Scientist: The target is a primase C-terminal 2 domain-containing protein from Rhodobacterales, possibly a single domain of it. Its site is mostly helical, with a few loop residues, and the binder is a 126-residue nanobody.

Target: MTLGEVLTAARNSGNGIQDWLAPAEPEIWAALGEAAEAEGLDHATYARLAVADFSNRAPEEDWATMMSRIRDAQDPGQACLLSMITWRMANGDGKCGHSH

Starting binder: QVQLVESGGGLVQAGDSLRLSCAASGRTDNIIAMAWFRQAPGKEREFVAAIIWSNGRSYYADSVRGRFTISKDNAKNTVNLRMNSLKSEDTAIYYCAALDEDVIELSDGIILFFYWGQGTQVTVSS

Modelled complex:
Amino acid sequence: MTLGEVLTAARNSGNGIQDWLAPAEPEIWAALGEAAEAEGLDHATYARLAVADFSNRAPEEDWATMMSRIRDAQDPGQACLLSMITWRMANGDGKCGHSH
Amino acid sequence: QVQLVESGGGLVQAGDSLRLSCAASGRTDNIIAMAWFRQAPGKEREFVAAIIWSNGRSYYADSVRGRFTISKDNAKNTVNLRMNSLKSEDTAIYYCAALDEDVIELSDGIILFFYWGQGTQVTVSS
């Protein structure tokens, strides 16, 4: 079994954001729910918007910060997703059109 | 699955230029970004440059800004790193990376996967 096949099996075993974020970071999970509700969204939809918004709008410093976090992460994809979600929660309330 | 293969590494003199390439194959339709990282002996792996696939915007670590240029070739699913004015401090194994998005149908959720290439050695001698 290749590494790619192992990762695919883990992905398909119910690795939605609720399955890993809620138990690992319950305070962030609760904050995500509140932020999503304020926009009329559920957790999953908010996460998708966070990925899109980060990808299109995050400044270079925030990309560099996210990339530095993944070097030590056990699951780099989850670390990226968490970074994008927390970025949007910090920047999605109208404080700044650009993260400085 | 995404597979990444780097090429173009080698031994060069300080001040030289070098071009690295990374070819992506497999399920490449959902790549969000591709990047280069590097790891010098005894140091942690560090970010070098990234390019956003959808809009072509690029980002650089401070240590390489102005000397390195990341670019993509959509026809070949390839990302390139042109490295100019190389210094001994640039000696490292250079890794290509890809950030990939997938949607979990049953939960309507999203998963991000981060794939690494095998690495290519760049050695800059004075």

Where do they meet?

Colleague: Every structure and binding outcome here is a computed prediction, with nothing measured. Numbering is sequential along each chain, not by an antibody scheme. The binder's CDR3 loop sets Ile110, Leu112 and Phe114 against a largely nonpolar surface that includes target Val51, Ile70, Cys80 and Leu81. Binder Ala33, Ile52 and Tyr59 gather around target Trp63, while framework Phe37 and Phe47 cover target Met67.

Scientist: Each trial modifies the best binder so far, the parent. The first is V103Q+G109L+L112G, in CDR3. Val103 rests on target Arg48, Gly109 grazes target Ala44 and Arg48, and Leu112 covers target Gly77, Cys80 and Leu81. Does the variant retain less affinity than the parent?

Colleague: Yes, it is predicted to retain far less, and no reliable pose emerges. Removing the leucine side chain probably leaves a hydrophobic gap, though the other substitutions may contribute.

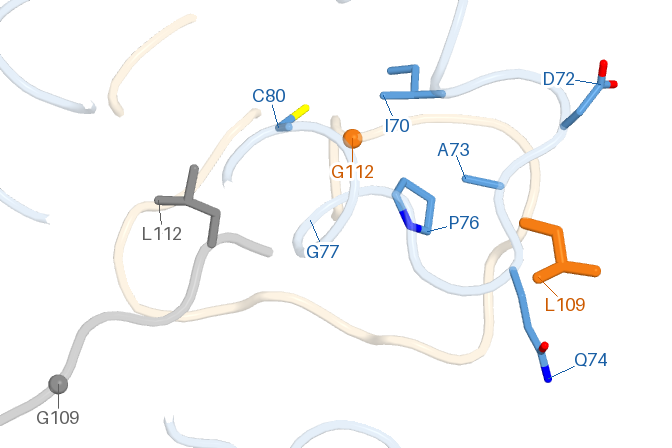
L112G and G109L laid onto the parent's pose near target Pro76, Gly77 and Cys80, with old side chains gray, new ones orange and target residues blue. Only one of the repeated predictions is pictured each time, with dashes for its possible hydrogen bonds; a bond that most other predictions lack is treated as absent in the text.

Scientist: In CDR3, Asp102 has no steady partner, Val103 meets target Arg48, and Ile110 sits against target Ala47, Arg48, Val51 and Leu81. Does D102E+V103I+I110P improve complementarity?

Colleague: No, predicted binding worsens. The binder docks differently: Ile103 meets target Ala47 and Arg48, Pro110 only brushes target Ala44, and Glu102 stays free. Lost packing at 110 may explain the decline, but no single substitution can be blamed.

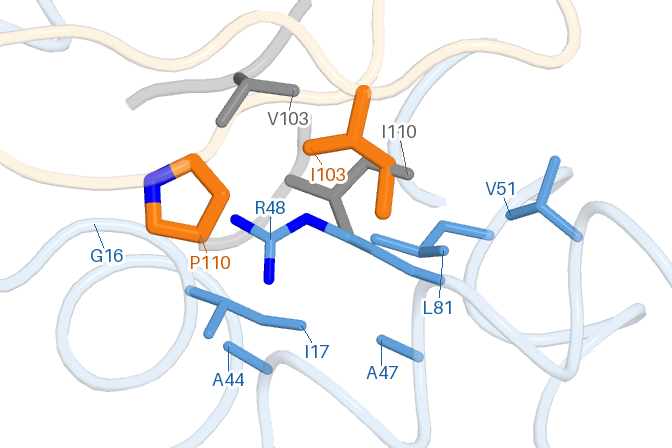
I110P and V103I beside target Ala44, Ala47, Arg48, Val51 and Leu81.

Scientist: Can you tell me whether L112R+F113R damages the interface? Leu112 lies on target Gly77, Cys80 and Leu81, while Phe113 skims target Leu7 and Gly77.

Colleague: Yes, binding is expected to suffer badly. The binder cannot be placed with confidence. Burying a charge where leucine met nonpolar surface is a plausible cause, since arginine needs water or polar partners.

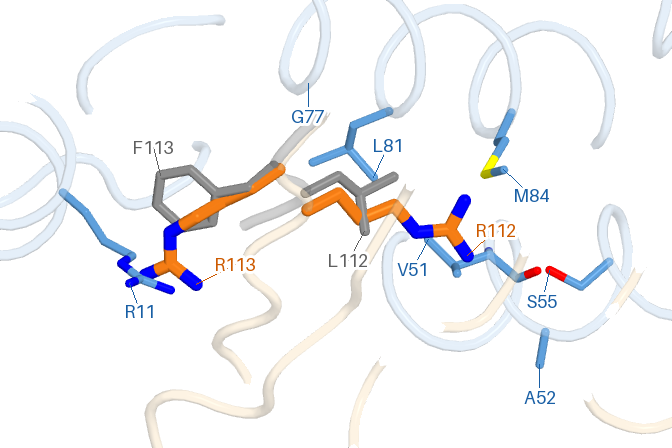
L112R and F113R laid onto the parent's pose near target Val51, Gly77, Leu81 and Met84.

Scientist: CDR3 Asp108 lightly touches target Ala44 and Arg48. Rank D108V against the parent: which is predicted to bind more strongly?

Colleague: Neither; they look equivalent in the predictions, so the parent stays. Valine just reaches target Gly16, Ile17 and Ala44. The aspartate's charge apparently adds little, despite the nearby arginine.

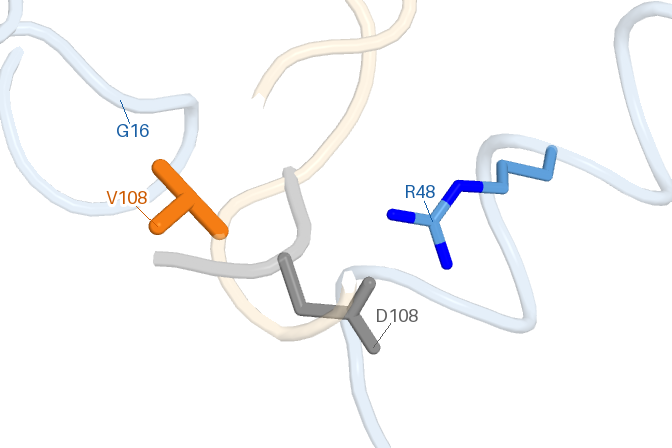
D108V with target Gly16 and Arg48.

Scientist: Tyr115, at the end of CDR3, makes no lasting target contact. True or false: Y115L would cost some binding.

Colleague: False; modelled binding is retained, without a gain to carry forward. Leucine also stays clear of the target, which probably explains the indifference.

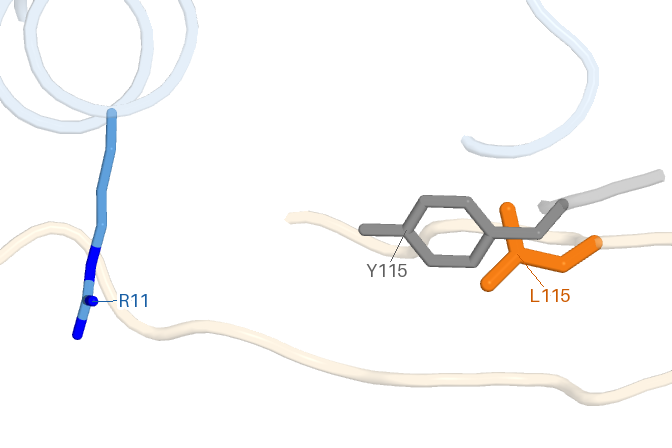
Y115L with target Arg11.

Scientist: Does A50P+D102P+D108E make the binder stick better? CDR2 Ala50 grazes target Met67, Asp102 has no steady contact, and Asp108 brushes target Ala44 and Arg48.

Colleague: No, computed binding is much worse, with no dependable pose. Those slight contacts hardly explain it. Proline restricts the backbone and removes a hydrogen-bond donor, so either proline might distort the binder itself.

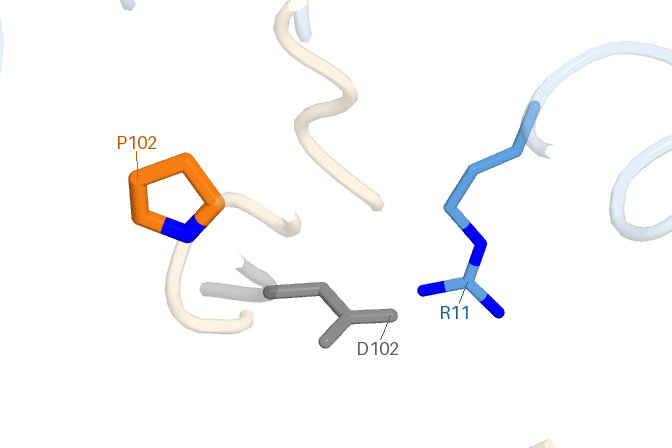
D102P laid onto the parent's pose, with target Arg11.

Scientist: In CDR3, Ile111 leans on target Asn15, and Phe113 skims target Leu7 and Gly77. Does I111P+F113I retain less affinity than the parent?

Colleague: Yes, it is predicted to retain less, and its placement is uncertain. Proline might bend the backbone between binder Ile110 and Leu112, disturbing their packing, though F113I could matter too.

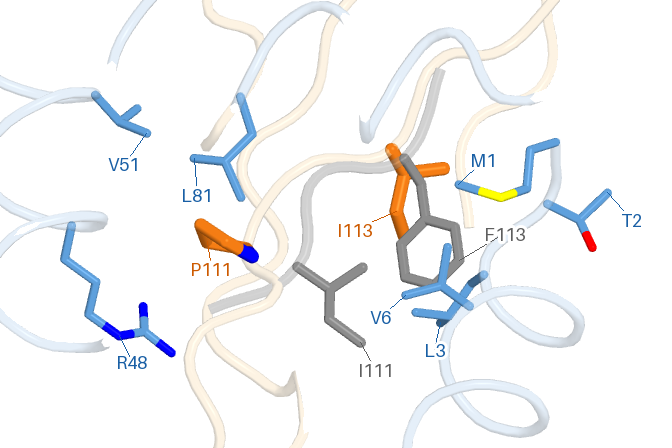
I111P and F113I with target Leu3, Val6, Arg48, Val51 and Leu81.

Scientist: CDR1 Ala35 only just reaches target Met67. Does A35G improve complementarity?

Colleague: No, predicted binding is essentially unchanged, and the parent stays. Gly35 has no steady contact, and binder Ala33 comes away from target Trp63. Both small contacts seem dispensable here.

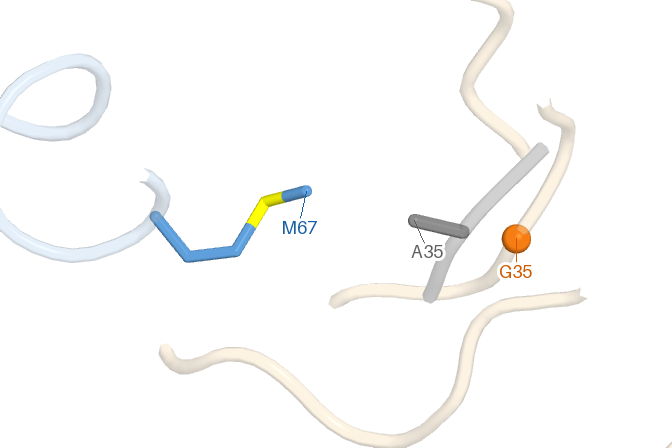
A35G with target Met67.

Scientist: CDR2 Tyr59 lies against target Glu60 and Trp63, while CDR3 Glu105 has no regular partner. Would Y59F+E105P damage the interface?

Colleague: No, it is predicted to benefit binding greatly, and it becomes the parent. Phe59 keeps the same partners, Pro105 stays off the target, and binder Tyr60 loses its backbone hydrogen bond to target Glu60. The contacts don't explain the gain. Dropping the hydroxyl may ease burial of the ring, or proline may steady CDR3.

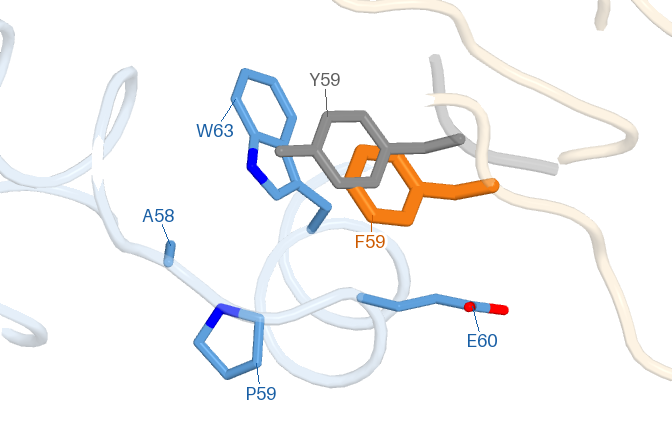
Y59F beside target Ala58, Pro59, Glu60 and Trp63.

Scientist: Rank F59Y+I104M against this new parent. Phe59 rests on target Glu60 and Trp63, and CDR3 Ile104 brushes target Asn15 and Gly16.

Colleague: The parent is expected to bind more strongly. Yet Tyr59 hydrogen-bonds to the backbone of target Ala58, Met104 meets target Asn12, and binder Arg57 and Tyr60 pick up hydrogen bonds. Added polar contacts need not help, perhaps because they must repay the cost of shedding water.

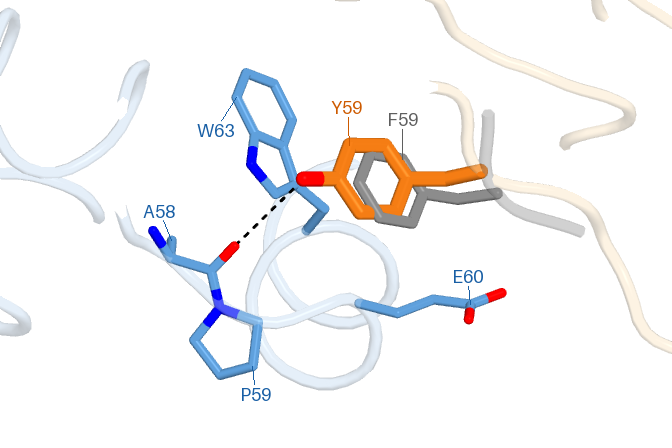
F59Y beside target Ala58, Pro59, Glu60 and Trp63.

Scientist: True or false: R57F+L99V+I111Y would cost some binding. Binder Arg57 hydrogen-bonds to the backbone of target Ala58, CDR3 Leu99 touches target Cys80, and Ile111 meets target Asn15.

Colleague: True; much of the predicted binding is lost, and no convincing pose remains. Phenylalanine cannot make that hydrogen bond, valine has less reach, and tyrosine adds bulk. Any of these could be responsible.

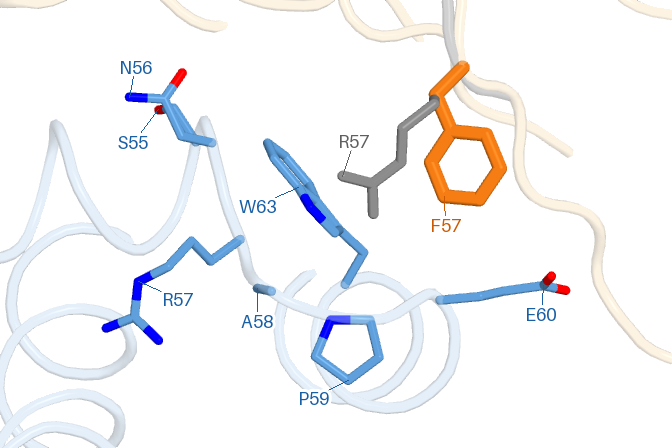
R57F laid onto the parent's pose near target Asn56, Ala58 and Trp63.

Scientist: CDR2 Ile52 sits on target Trp63, and CDR3 Phe114 on target Met67, Ile70 and Pro76. Does I52W+F114M make the binder stick better?

Colleague: No, modelled binding is far worse. Trp52 contacts target Ser55, Trp63 and Met84, hydrogen-bonding to the serine. However, Met114 keeps only target Ile70 and Pro76, and binder Leu112 leaves target Val51. The larger tryptophan may displace established packing, or flexible methionine may replace the flat ring poorly.

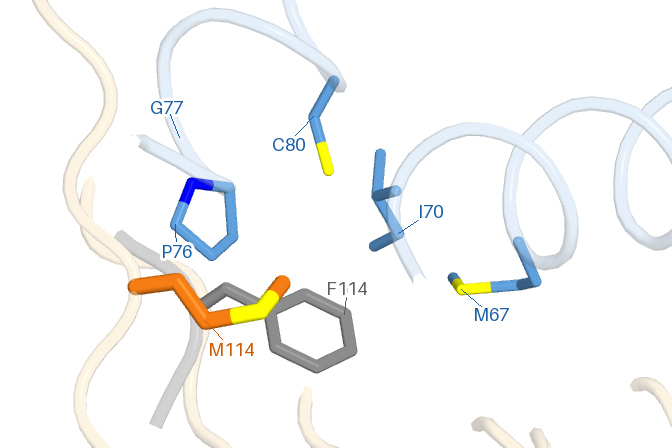
F114M beside target Met67, Ile70, Pro76 and Cys80.

Scientist: CDR1 Ile32 grazes target Val51, Ser55 and Trp63, and Ile104 brushes target Asn15 and Gly16. Does I32P+I104L retain less affinity?

Colleague: Yes, far less is predicted. Leu104 settles against target Arg11, Gly14 and Asn15, but Pro32 no longer reaches target Trp63, and binder Leu112 loses target Met84. Proline may reshape CDR1, and extra peripheral contact apparently fails to compensate.

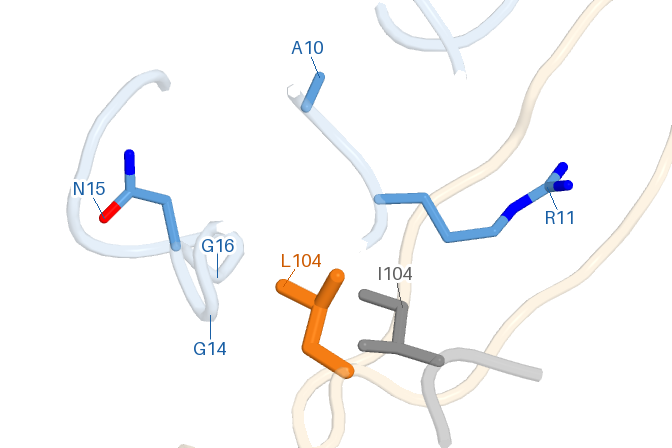
I104L beside target Arg11, Gly14 and Asn15.

Scientist: Binder Ala50 skims target Met67, while Leu112 now nestles among target Val51, Gly77, Cys80, Leu81 and Met84. Does A50M+L112Y improve complementarity?

Colleague: No, computed binding worsens sharply, leaving no trustworthy pose. Both substitutions add bulk, so crowding is plausible. Every variant replacing Leu112 has fared badly, though always with other changes present.

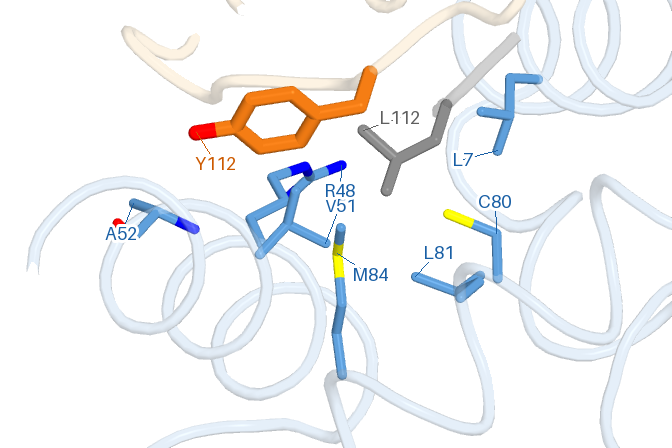
L112Y with target Val51, Cys80, Leu81 and Met84.

Scientist: Can you tell me whether I110P alone damages the interface? Ile110 contacts target Ala47, Arg48, Val51 and Leu81.

Colleague: No, it is expected to benefit binding, and it is carried forward. Proline keeps those same partners, so it may offer similar nonpolar packing from a more rigid loop. Its earlier poor showing presumably reflects the accompanying substitutions or the different parent.

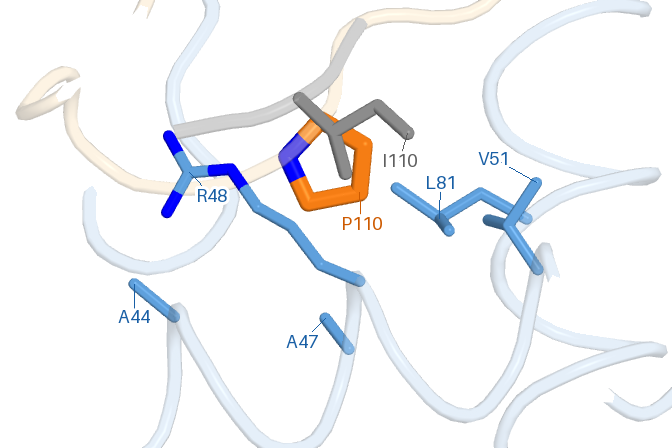
I110P beside target Ala47, Arg48, Val51 and Leu81.

Scientist: Which is expected to bind more strongly, the parent or F59Y+E101M+D108G? Phe59 lies on target Glu60 and Trp63. In CDR3, Glu101 grazes target Val51, and Asp108 skims target Gly16, Ile17 and Ala44.

Colleague: The parent is predicted to be stronger. Tyr59 keeps its partners and Gly108 remains marginal. Met101 presses on target Val51, but binder Pro110 loses that residue, and Leu112 loses target Met84. Methionine may compete with existing packing. Both trials restoring Tyr59 also decline, suggesting an unfavorable hydroxyl, though neither isolates it.

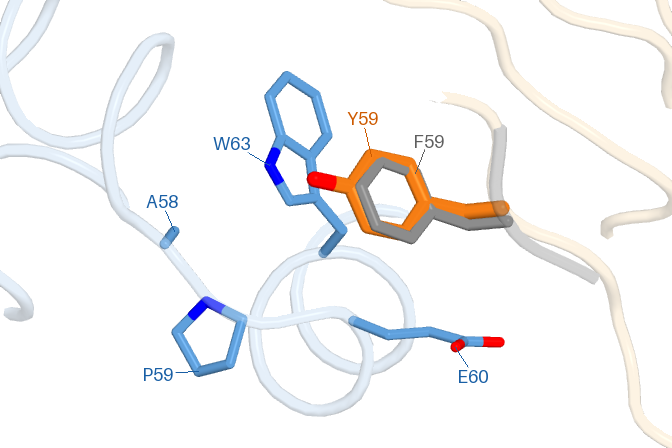
F59Y with target Ala58, Pro59, Glu60 and Trp63.

Scientist: Binder Leu99 rests on target Cys80, and Ile111 on target Asn15. True or false: L99V+I111H would cost some binding.

Colleague: True; the predicted loss is large. Val99 scarcely reaches target Cys80, and His111 only brushes target Gly14, Asn15 and Trp20. Both contacts loosen, probably because valine is shorter and histidine is flatter and more polar.

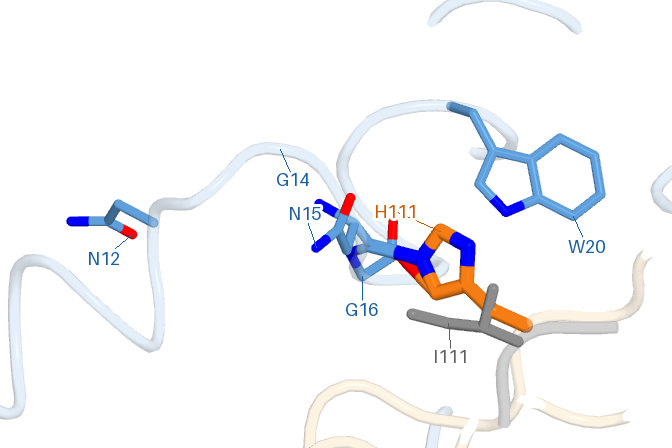
I111H beside target Gly14, Asn15 and Trp20.

Scientist: Does L99Q+I104R+P110L make the binder stick better? Leu99 meets target Cys80, Ile104 grazes target Thr8, Asn12 and Arg48, and Pro110 covers target Ala47, Arg48, Val51 and Leu81.

Colleague: No, modelled binding is much worse, with no reliable placement. Glutamine brings polarity to a nonpolar contact, arginine may repel target Arg48, and leucine may loosen the loop. Their effects cannot be separated.

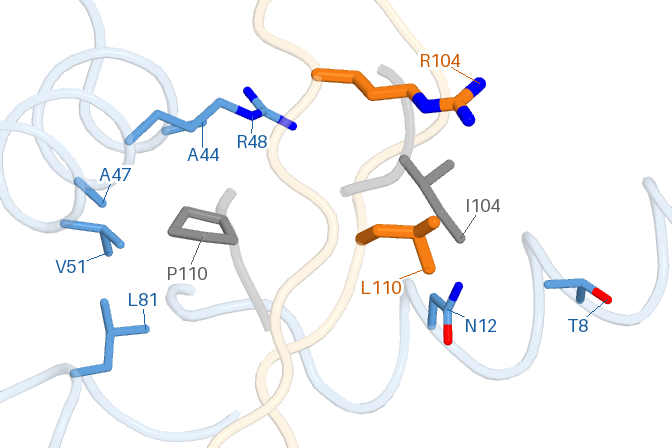
P110L and I104R laid onto the parent's pose near target Thr8, Asn12, Arg48 and Val51.

Scientist: Binder Phe59 contacts target Glu60 and Trp63, Ile104 skims target Thr8, Asn12 and Arg48, and Phe113 brushes target Gly77. Does F59L+I104G+F113E retain less affinity than the parent?

Colleague: No, it is predicted to hold more, and it becomes the parent. Leu59 keeps the same partners, so a ring seems unnecessary there. Gly104 has no steady contact, and Glu113 still only brushes target Gly77. Shedding little-used hydrophobic side chains may help, but the contacts don't reveal which substitution matters.

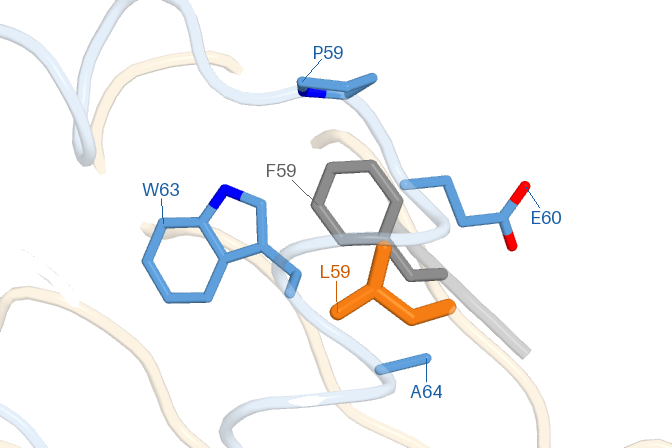
F59L beside target Pro59, Glu60, Trp63 and Ala64.

Scientist: Which design is best overall?

Colleague: That one, carrying Y59L+I104G+E105P+I110P+F113E: QVQLVESGGGLVQAGDSLRLSCAASGRTDNIIAMAWFRQAPGKEREFVAAIIWSNGRSLYADSVRGRFTISKDNAKNTVNLRMNSLKSEDTAIYYCAALDEDVGPLSDGPILEFYWGQGTQVTVSS

It is predicted to bind far better than the start, with a confidently modelled interface. The backbones of binder Pro105 and Gly109 hydrogen-bond to target Arg48, and binder Asp108 pairs backbone to backbone with target Ile17.

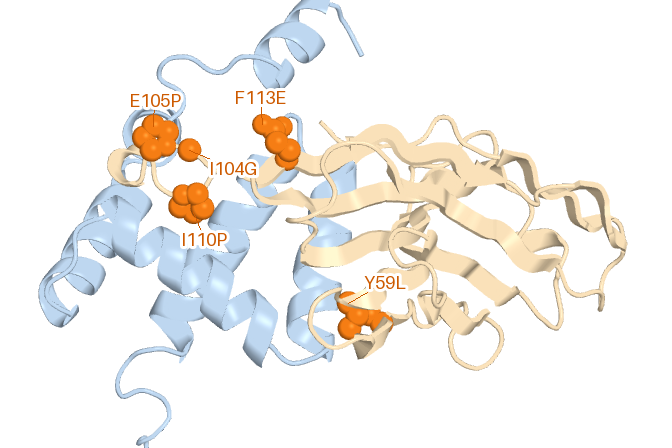
The whole final complex, with the target pale blue, the binder pale orange and side chains that differ from the start as orange spheres.

Scientist: What does this target want from a binder?

Colleague: The predictions favor closely fitted nonpolar side chains. In CDR3, that means Leu112 among target Val51, Cys80, Leu81 and Met84, Leu99 on target Cys80, and Phe114 on target Ile70 and Pro76, with Ile111 retained. Proline suits position 110 in the improved loop, the only gain traced to a single substitution. Around target Trp63 they favor binder Ile52, with leucine or phenylalanine at 59. Framework Phe37 and Phe47 cover target Met67, and binder Arg65 forms a salt bridge with target Glu60, though no trial varies these.

Binder positions 35, 108 and 115 tolerate some change, and Gly104, Pro105 and Glu113 accompany gains. Judging from combined substitutions, the predictions disfavor charge, extra bulk or glycine at 112, shorter or polar residues at 99, larger ones at 50 and 52, and proline at 32, 50, 102 or 111. They favor preserving the central hydrophobic fit over adding contacts around its edge.